A leucine stands out from a short helix of the target, with a proline close by and a largely polar, often acidic surface around it. The target is an acetyltransferase from Cytophagales, a ribosomal protein N-acetylase, and the binder is a 78-residue minibinder. Every structure and effect described here is a prediction, and none rests on a binding measurement.

Target sequence: MKILETERLIIEEANLSDASFFLRLLNSPNWLEFIGDRNIKSLEDATKYVQESLIGSYKEKGFGFYKMSLRANNEPIGAIGFLKREYLEFPDIGYAILPNYESKGYVSEAAKAVLEYGKNKLQLKEIVAFTTEENLASQKILLKIGLYFIDKRILDGEECVYYSTEKC

Starting binder: MRRLAEIVGSPEFRELVERVREVLRAHPDLTPKRRLRIFRPMLRTRFPGVNWRELFDYLQASRDNPYIRPFLEELLGV

The predicted pose of the binder on its target:
Amino acid sequence: MKILETERLIIEEANLSDASFFLRLLNSPNWLEFIGDRNIKSLEDATKYVQESLIGSYKEKGFGFYKMSLRANNEPIGAIGFLKREYLEFPDIGYAILPNYESKGYVSEAAKAVLEYGKNKLQLKEIVAFTTEENLASQKILLKIGLYFIDKRILDGEECVYYSTEKC
Amino acid sequence: MRRLAEIVGSPEFRELVERVREVLRAHPDLTPKRRLRIFRPMLRTRFPGVNWRELFDYLQASRDNPYIRPFLEELLGV
């Protein structure tokens, strides 16, 4: 289901036909470095991930990670959306993009629109984000889309920089 | 706690190395810093109890090993 469109992008719920794209995305440098490795090695693994982690989240929580595609040709280029993690009080916004599409403003364009959708359509009171201290590009995007730096903390055993839509 | 030698010699670690090398070869323009930042979370997923710094130091100390040396060279960009 299409969630929204931006100037250059279509943001939509993933479906099982996206498994090969997610196999590629989950094994891309940006995903492995910044989101983590889910040990997705085959089309079967990717299909299970799409079914259980993406479609399951849309069904259970009303949100999840969405496929990000170019509006001009429907080419999938990344993913963006919300996760509710057991160790966080609020949903977090996350994103990853294939390397060929970096540094073209796509992530910030999508993130601004997805944040608005989360606040206005999903009525999320607070949305958070976290990344590593070394990921300066992501930190700049989080500030650009209007999140405030809160602190450094340890989440799931890793040191991170933590951001929120709400000031302390 | 598993010993570092046991971990590095395991079939699971061998599979991890092969997968990391596959990613690095598919993306040859990655800097050494980014290669390490990719390896670290992949290691953690498969060996969640392992201290990153201790394992990495062990690998560097083992660079005369003909299996470990090519991996380190790819990882460090040397």
């Amino acid at each position: 289901m299409k969630i929204l469109e931006t100037e250059r992008l279509i943001i939509e719920e993933a479906n099982l036909s996206d498994a090969s794209f997610f196999l590629r995305l989950l094994n891309s440098p940006n995903w492995l470095e910044f989101i983590g490795d889910r040990n997705i090695k085959s089309l079967e693994d990717a299909t299970k991930y799409v079914q259980e982690s993406l479609i399951g989240s849309y069904k259970e929580k009303g949100f999840g990670f969405y496929k990000m595609s170019l509006r001009a040709n429907n080419e999938p280029i990344g993913a963006i959306g919300f996760l509710k993690r057991e160790y966080l009080e609020f949903p977090d916004i996350g994103y990853a993009i294939l390397p060929n599409y970096e540094s073209k403003g796509y992530v910030s364009e999508a993130a601004k629109a997805v944040l608005e959708y989360g606040k206005n359509k999903l009525q999320l009171k607070e949305i958070v984000a976290f990344t590593t201290e070394e990921n300066l590009a992501s930190q700049k995007i989080l500030l650009k889309i209007g999140l405030y730096f809160i602190d450094k903390r340890i989440l799931d055993g890793e040191e991170c920089v933590y951001y929120s839509t709400e000031k302390c | 706690m598993r010993r570092l030698a046991e971990i590095v010699g395991s079939p699971e670690f061998r599979e991890l190395v092969e997968r990391v090398r596959e990613v690095l070869r598919a993306h040859p323009d990655l800097t050494p810093k980014r290669r390490l930042r990719i390896f670290r979370p992949m290691l953690r997923t498969r060996f969640p109890g392992v201290n990153w710094r201790e394992l990495f130091d062990y690998l560097q100390a083992s660079r005369d090993n003909p299996y470990i040396r090519p991996f380190l060279e790819e990882l460090l960009g040397v």

The leucine is target L32 and the proline is P29. Nearby lie the target's acidic E33, D37 and E158, the amides N27, N30 and N39, and the basic K41. The binder faces them with helix 2, helix 3 and the loop between. Each variant is made from the baseline, the best design so far, and compared with it.

## Variant 1: T45S/W52F

Q: Binder T45, in helix 3, lies against target D37 and hydrogen bonds to its backbone. W52, in helix 4, has no lasting target contact. What does T45S/W52F do?

A: The pair is superior by the score and becomes the baseline. S45 keeps the threonine's contacts, and F52 stays off the target. Binder R46 loses its salt bridge to target D37 and its hydrogen bond to N39. The contacts do not explain the gain, and this variant alone cannot apportion it.

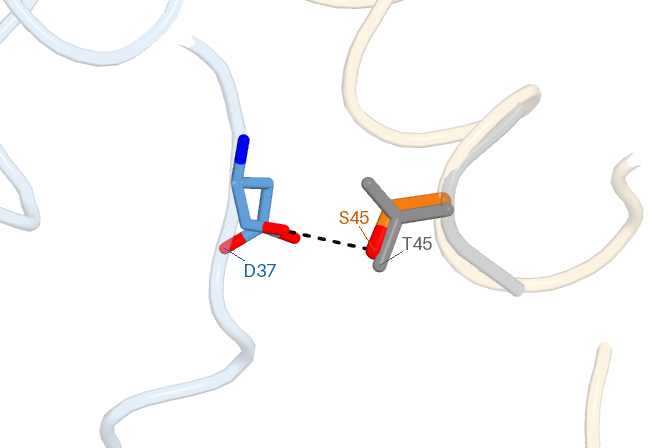
T45S beside target D37, with the old side chain gray, the new one orange and target residues blue. The close-ups each come from a single predicted structure, whose polar contacts are dashed; the discussion ignores those that don't recur across predictions.

## Variant 2: L4I

Q: Binder L4, in helix 1, makes no regular contact with the target. How does L4I fare?

A: It is predicted to be harmless but brings no gain, so leucine stays. I4 is also away from the interface, where exchanging similar hydrophobic side chains probably matters little.

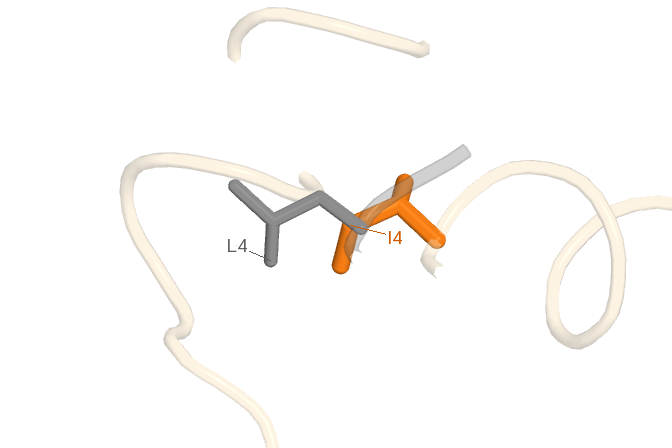
L4I, with no target residue near enough to draw.

## Variant 3: R19Y

Q: Binder R19, in helix 2, hydrogen bonds to target N27 and N39, forms a salt bridge with D37 and rests against K41. What follows from R19Y?

A: Computed binding goes down sharply, and arginine is kept. The variant cannot be placed on the target with confidence. Tyrosine can donate a hydrogen bond, but it probably cannot replace a charged guanidinium group that serves several polar partners at once.

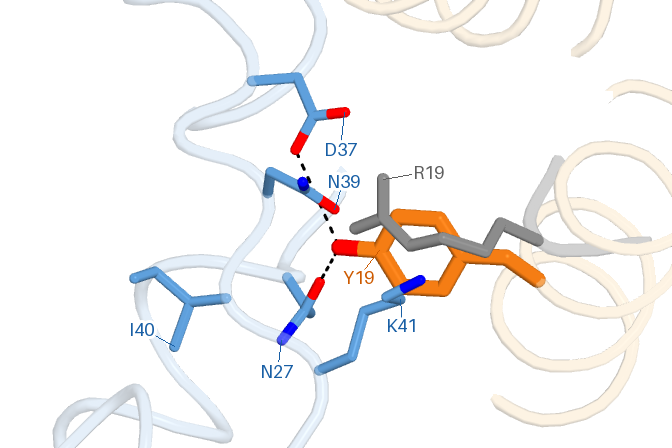
R19Y with target N27, D37, N39, I40 and K41.

## Variant 4: S45T

Q: Binder S45 sits against target D37 and hydrogen bonds to its backbone. What happens when S45T restores the threonine, with F52 still present?

A: The modelled interface deteriorates, so serine stays. T45 keeps the hydrogen bond but no longer nestles against D37. Binder R46 regains its bonds to target D37 and N39, while binder R37 loses touch with target E134. This isolates a preference for serine, perhaps because threonine's extra methyl group fits less comfortably.

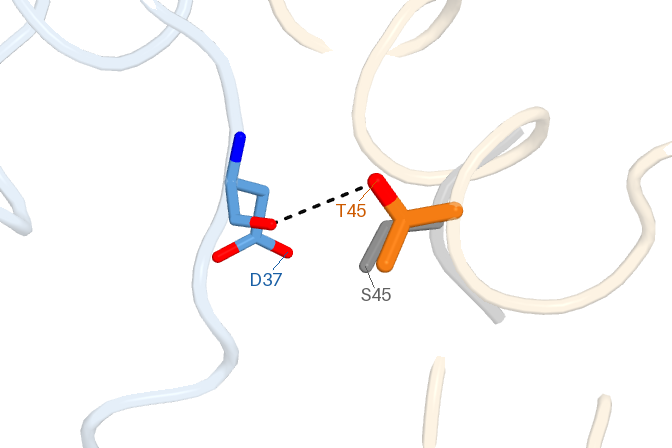
S45T beside target D37.

## Variant 5: M42R

Q: Binder M42, in helix 3, lies across target L32 and D37. What is the effect of M42R?

A: The variant is far inferior by the score and is discarded. No reliable binding arrangement emerges. Although the nearby aspartate might seem to suit arginine, the likely need here is a nonpolar cover for L32, where a charge would be costly to bury.

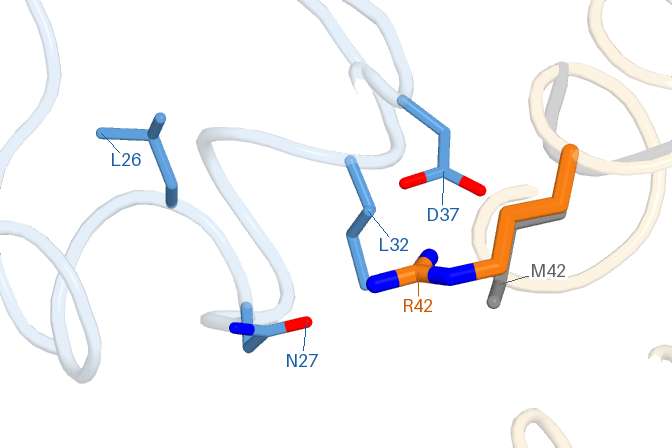
M42R laid onto the earlier design's pose, with target L26, N27, L32 and D37.

## Variant 6: V23A

Q: Binder V23, in helix 2, touches target L32. How does the design respond to V23A?

A: The substitution is predicted to be very harmful, and valine remains. The binder's position on the target becomes uncertain. Alanine favors helices, but it is probably too short to fill the hydrophobic space beside L32.

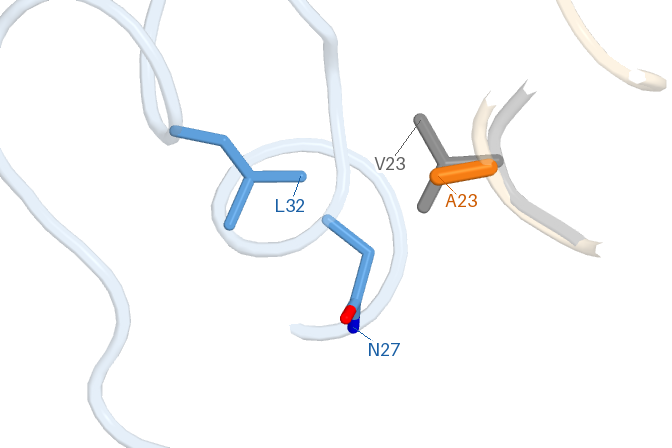
V23A laid onto the earlier design's pose, with target N27 and L32.

## Variant 7: R37I

Q: Binder R37, in helix 3, forms a salt bridge with target E33 and leans on both E33 and E134. What does R37I bring?

A: The modelled interface deteriorates severely, and the baseline stands. There is no trustworthy placement from which to read new contacts. Isoleucine presumably lacks both the reach and the positive charge that these glutamates call for.

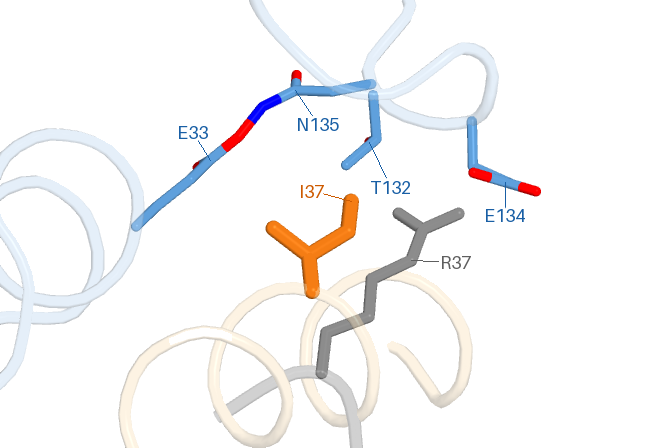
R37I with target E33, T132, E134 and N135.

## Variant 8: K33E

Q: Binder K33, in helix 3, has no persistent partner on the target. What comes of reversing its charge with K33E?

A: Computed binding goes up, and the glutamate is carried forward. It too has no steady target contact, while binder R37 loses its packing with target E134 and binder R44 its packing with E158. The contacts offer no explanation. One possibility is that an acid near the start of this arginine-rich helix stabilizes the binder itself.

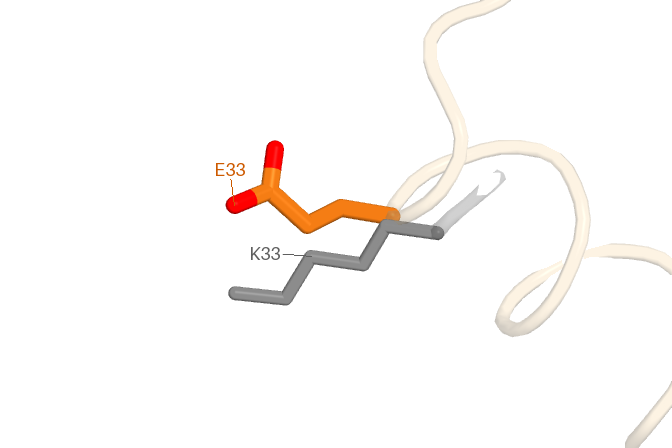
K33E, with no target residue close enough to show.

## Variant 9: R19V

Q: In the current baseline, binder R19 hydrogen bonds to target N27, pairs with D37 and lies along K41. How does R19V compare?

A: It is far inferior by the score, so arginine stays. V19 makes no lasting target contact. Binder R44 regains packing with target E158, but binder S45 loses packing with D37, and binder R46 comes close to the like-charged target K41. Together with R19Y, this suggests that the position needs a long, positively charged hydrogen bond donor.

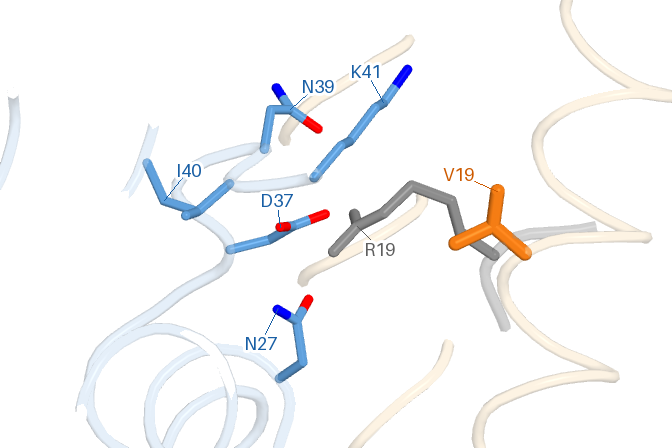
R19V with target N27, D37, N39, I40 and K41.

## Variant 10: H27Y

Q: Binder H27, in the loop between helices 2 and 3, rests on target P29. What does H27Y change?

A: The modelled interface improves, and this becomes the baseline. Y27 keeps the contact with target P29 and extends to S28 and P99. Aromatic rings pack well against prolines, and the larger ring probably covers surface that histidine leaves open.

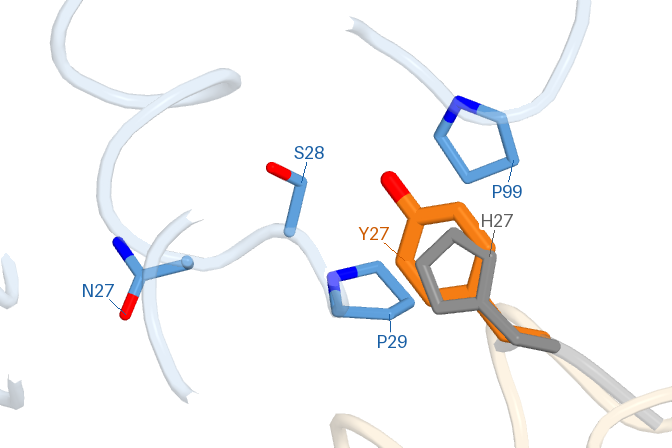
H27Y with target N27, S28, P29 and P99.

## Variant 11: R34I

Q: Binder R34, in helix 3, hydrogen bonds to target N30 and forms salt bridges with E33 and E102. What is the result of R34I?

A: Computed binding goes down, and the substitution is dropped. I34 only grazes target E33. A short nonpolar side chain can supply neither the hydrogen bond nor the salt bridges, which likely accounts for the loss.

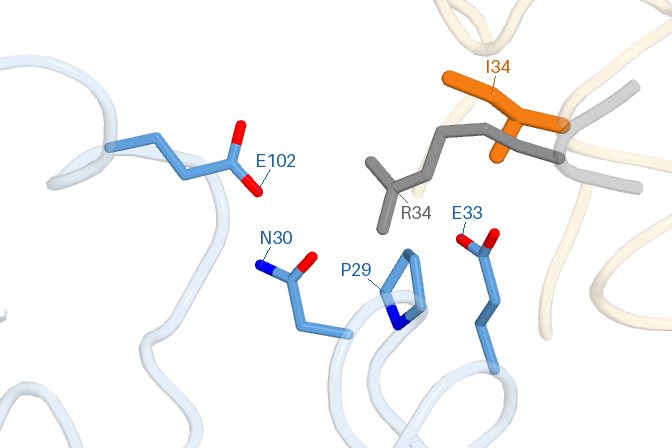
R34I with target P29, N30, E33 and E102.

## Variant 12: P41R

Q: Binder P41, within helix 3, only brushes target L32, E33, G36 and D37. How does P41R turn out?

A: It is predicted to be helpful and joins the baseline. Binder R41 lies against target E33 and hydrogen bonds to its backbone, and binder I38 now reaches that glutamate too. The gain may come from these contacts, from removing a proline that interrupts helical hydrogen bonding, or from both.

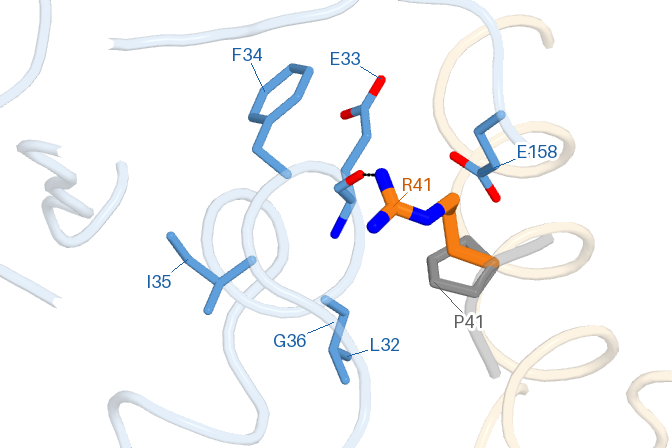
P41R with target L32, E33, F34, I35, G36 and E158.

## Variant 13: I38V/R41G

Q: Binder I38, in helix 3, contacts target P29, L32 and E33, while binder R41 touches E33 and bonds to its backbone. What does I38V/R41G do?

A: Computed binding is about unchanged, and the baseline is retained. V38 keeps target P29 and L32 but loses E33, and G41 merely skims L32 and E33. Binder R34 trades its salt bridge with target E33 for one with E102, and binder R19 loses contacts with target N39 and K41. The contacts do not explain the even result, but arginine at binder position 41 appears dispensable in this combination.

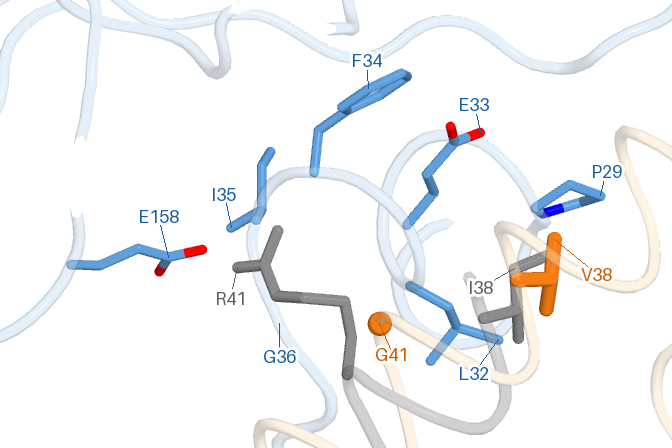
I38V/R41G with target P29, L32, E33, F34, I35, G36 and E158.

## Variant 14: R41G/N65D

Q: Binder R41 packs against target E33 and bonds to its backbone, whereas binder N65, in a loop, has no stable target contact. How does R41G/N65D fare?

A: The pair is inferior by the score and is set aside. G41 hardly meets target L32 and E33, and D65 stays off the target. Binder R34 gains a salt bridge to target E102 but loses its hydrogen bond to N30, and binder I38 loses target E33. Since the previous variant tolerates glycine, the decline cannot be assigned to R41G alone.

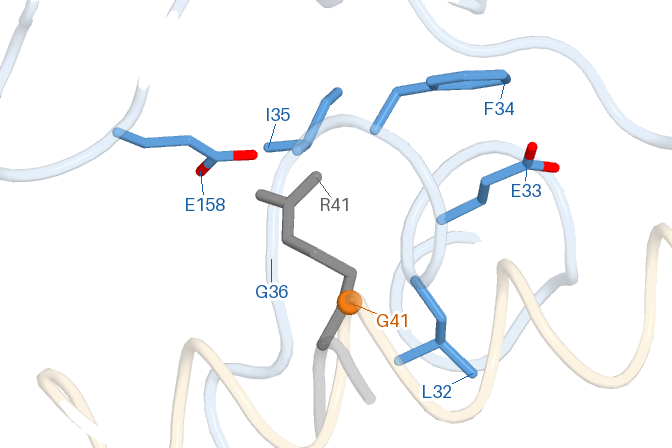
R41G with target L32, E33, F34, I35, G36 and E158.

## Variant 15: R21K/I38V

Q: Binder R21, in helix 2, has no regular target partner, and binder I38 touches target P29, L32 and E33. What follows from R21K/I38V?

A: The modelled interface deteriorates, so neither substitution is kept. K21 makes no steady target contact, and V38 again loses target E33. Reduced packing could contribute, but valine is tolerated alongside R41G, and an indirect effect of R21K remains possible.

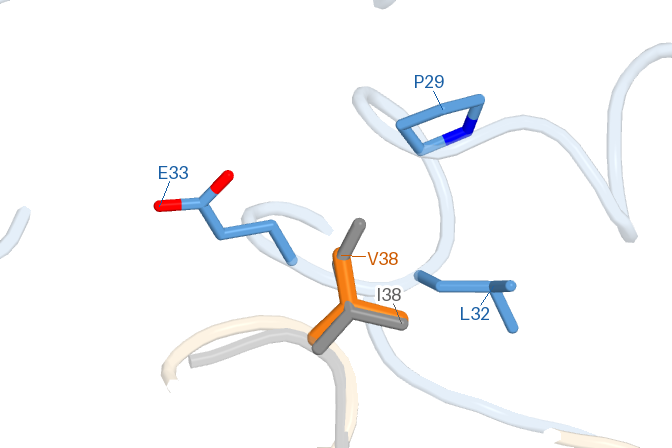
I38V with target P29, L32 and E33.

## Variant 16: E15A

Q: Binder E15, in helix 2, forms a salt bridge with target K41. What is the effect of E15A?

A: The substitution is predicted to be harmful, and glutamate stays. A15 has no lasting contact with the target. Binder R41 gains a salt bridge to target E158, which apparently does not make up for leaving the target's lysine without its partner.

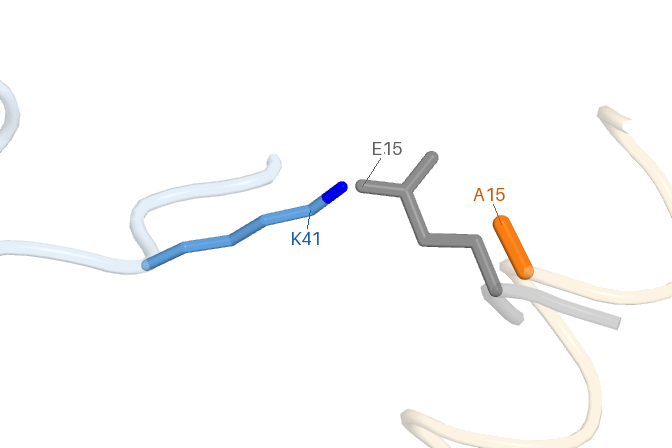
E15A beside target K41.

## What the target wants

The best design is variant 12, carrying H27Y/K33E/P41R/T45S/W52F. It is far superior to the start by the score, and its interface is predicted with confidence.

Final binder: MRRLAEIVGSPEFRELVERVREVLRAYPDLTPERRLRIFRRMLRSRFPGVNFRELFDYLQASRDNPYIRPFLEELLGV

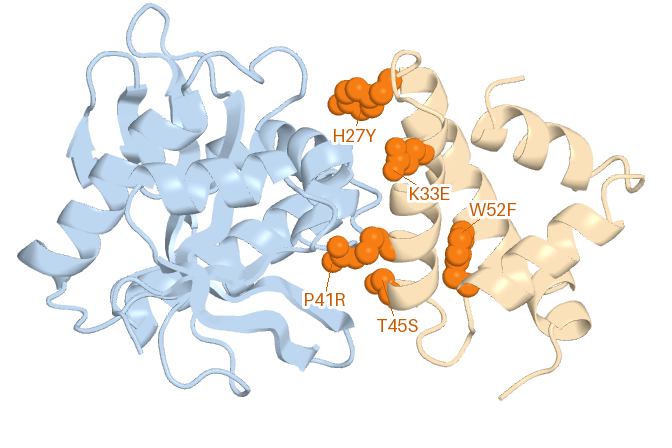
The final complex, with the target pale blue, the binder pale orange and side chains that differ from the start as orange spheres.

The predictions favor nonpolar cover for target L32 from binder V23, I38 and M42. Beside it, binder Y27 and L30 meet target P29, with tyrosine preferred to histidine.

Around this patch, they favor matched charges and hydrogen bonds. Binder R19 serves target N27, D37 and N39, binder R34 and R37 engage target E33, and binder E15 pairs with target K41. Binder R44 pairs with target E158, though no variant tests it. Serine suits binder position 45 better than threonine, and arginine suits position 41 better than proline, although glycine passes in one combination. Glutamate is preferred to lysine at binder position 33 despite making no steady target contact.

The changes to avoid, by these predictions, are shrinking binder V23, placing arginine at position 42, removing the charge of E15, and replacing R19, R34 or R37 with hydrophobic side chains.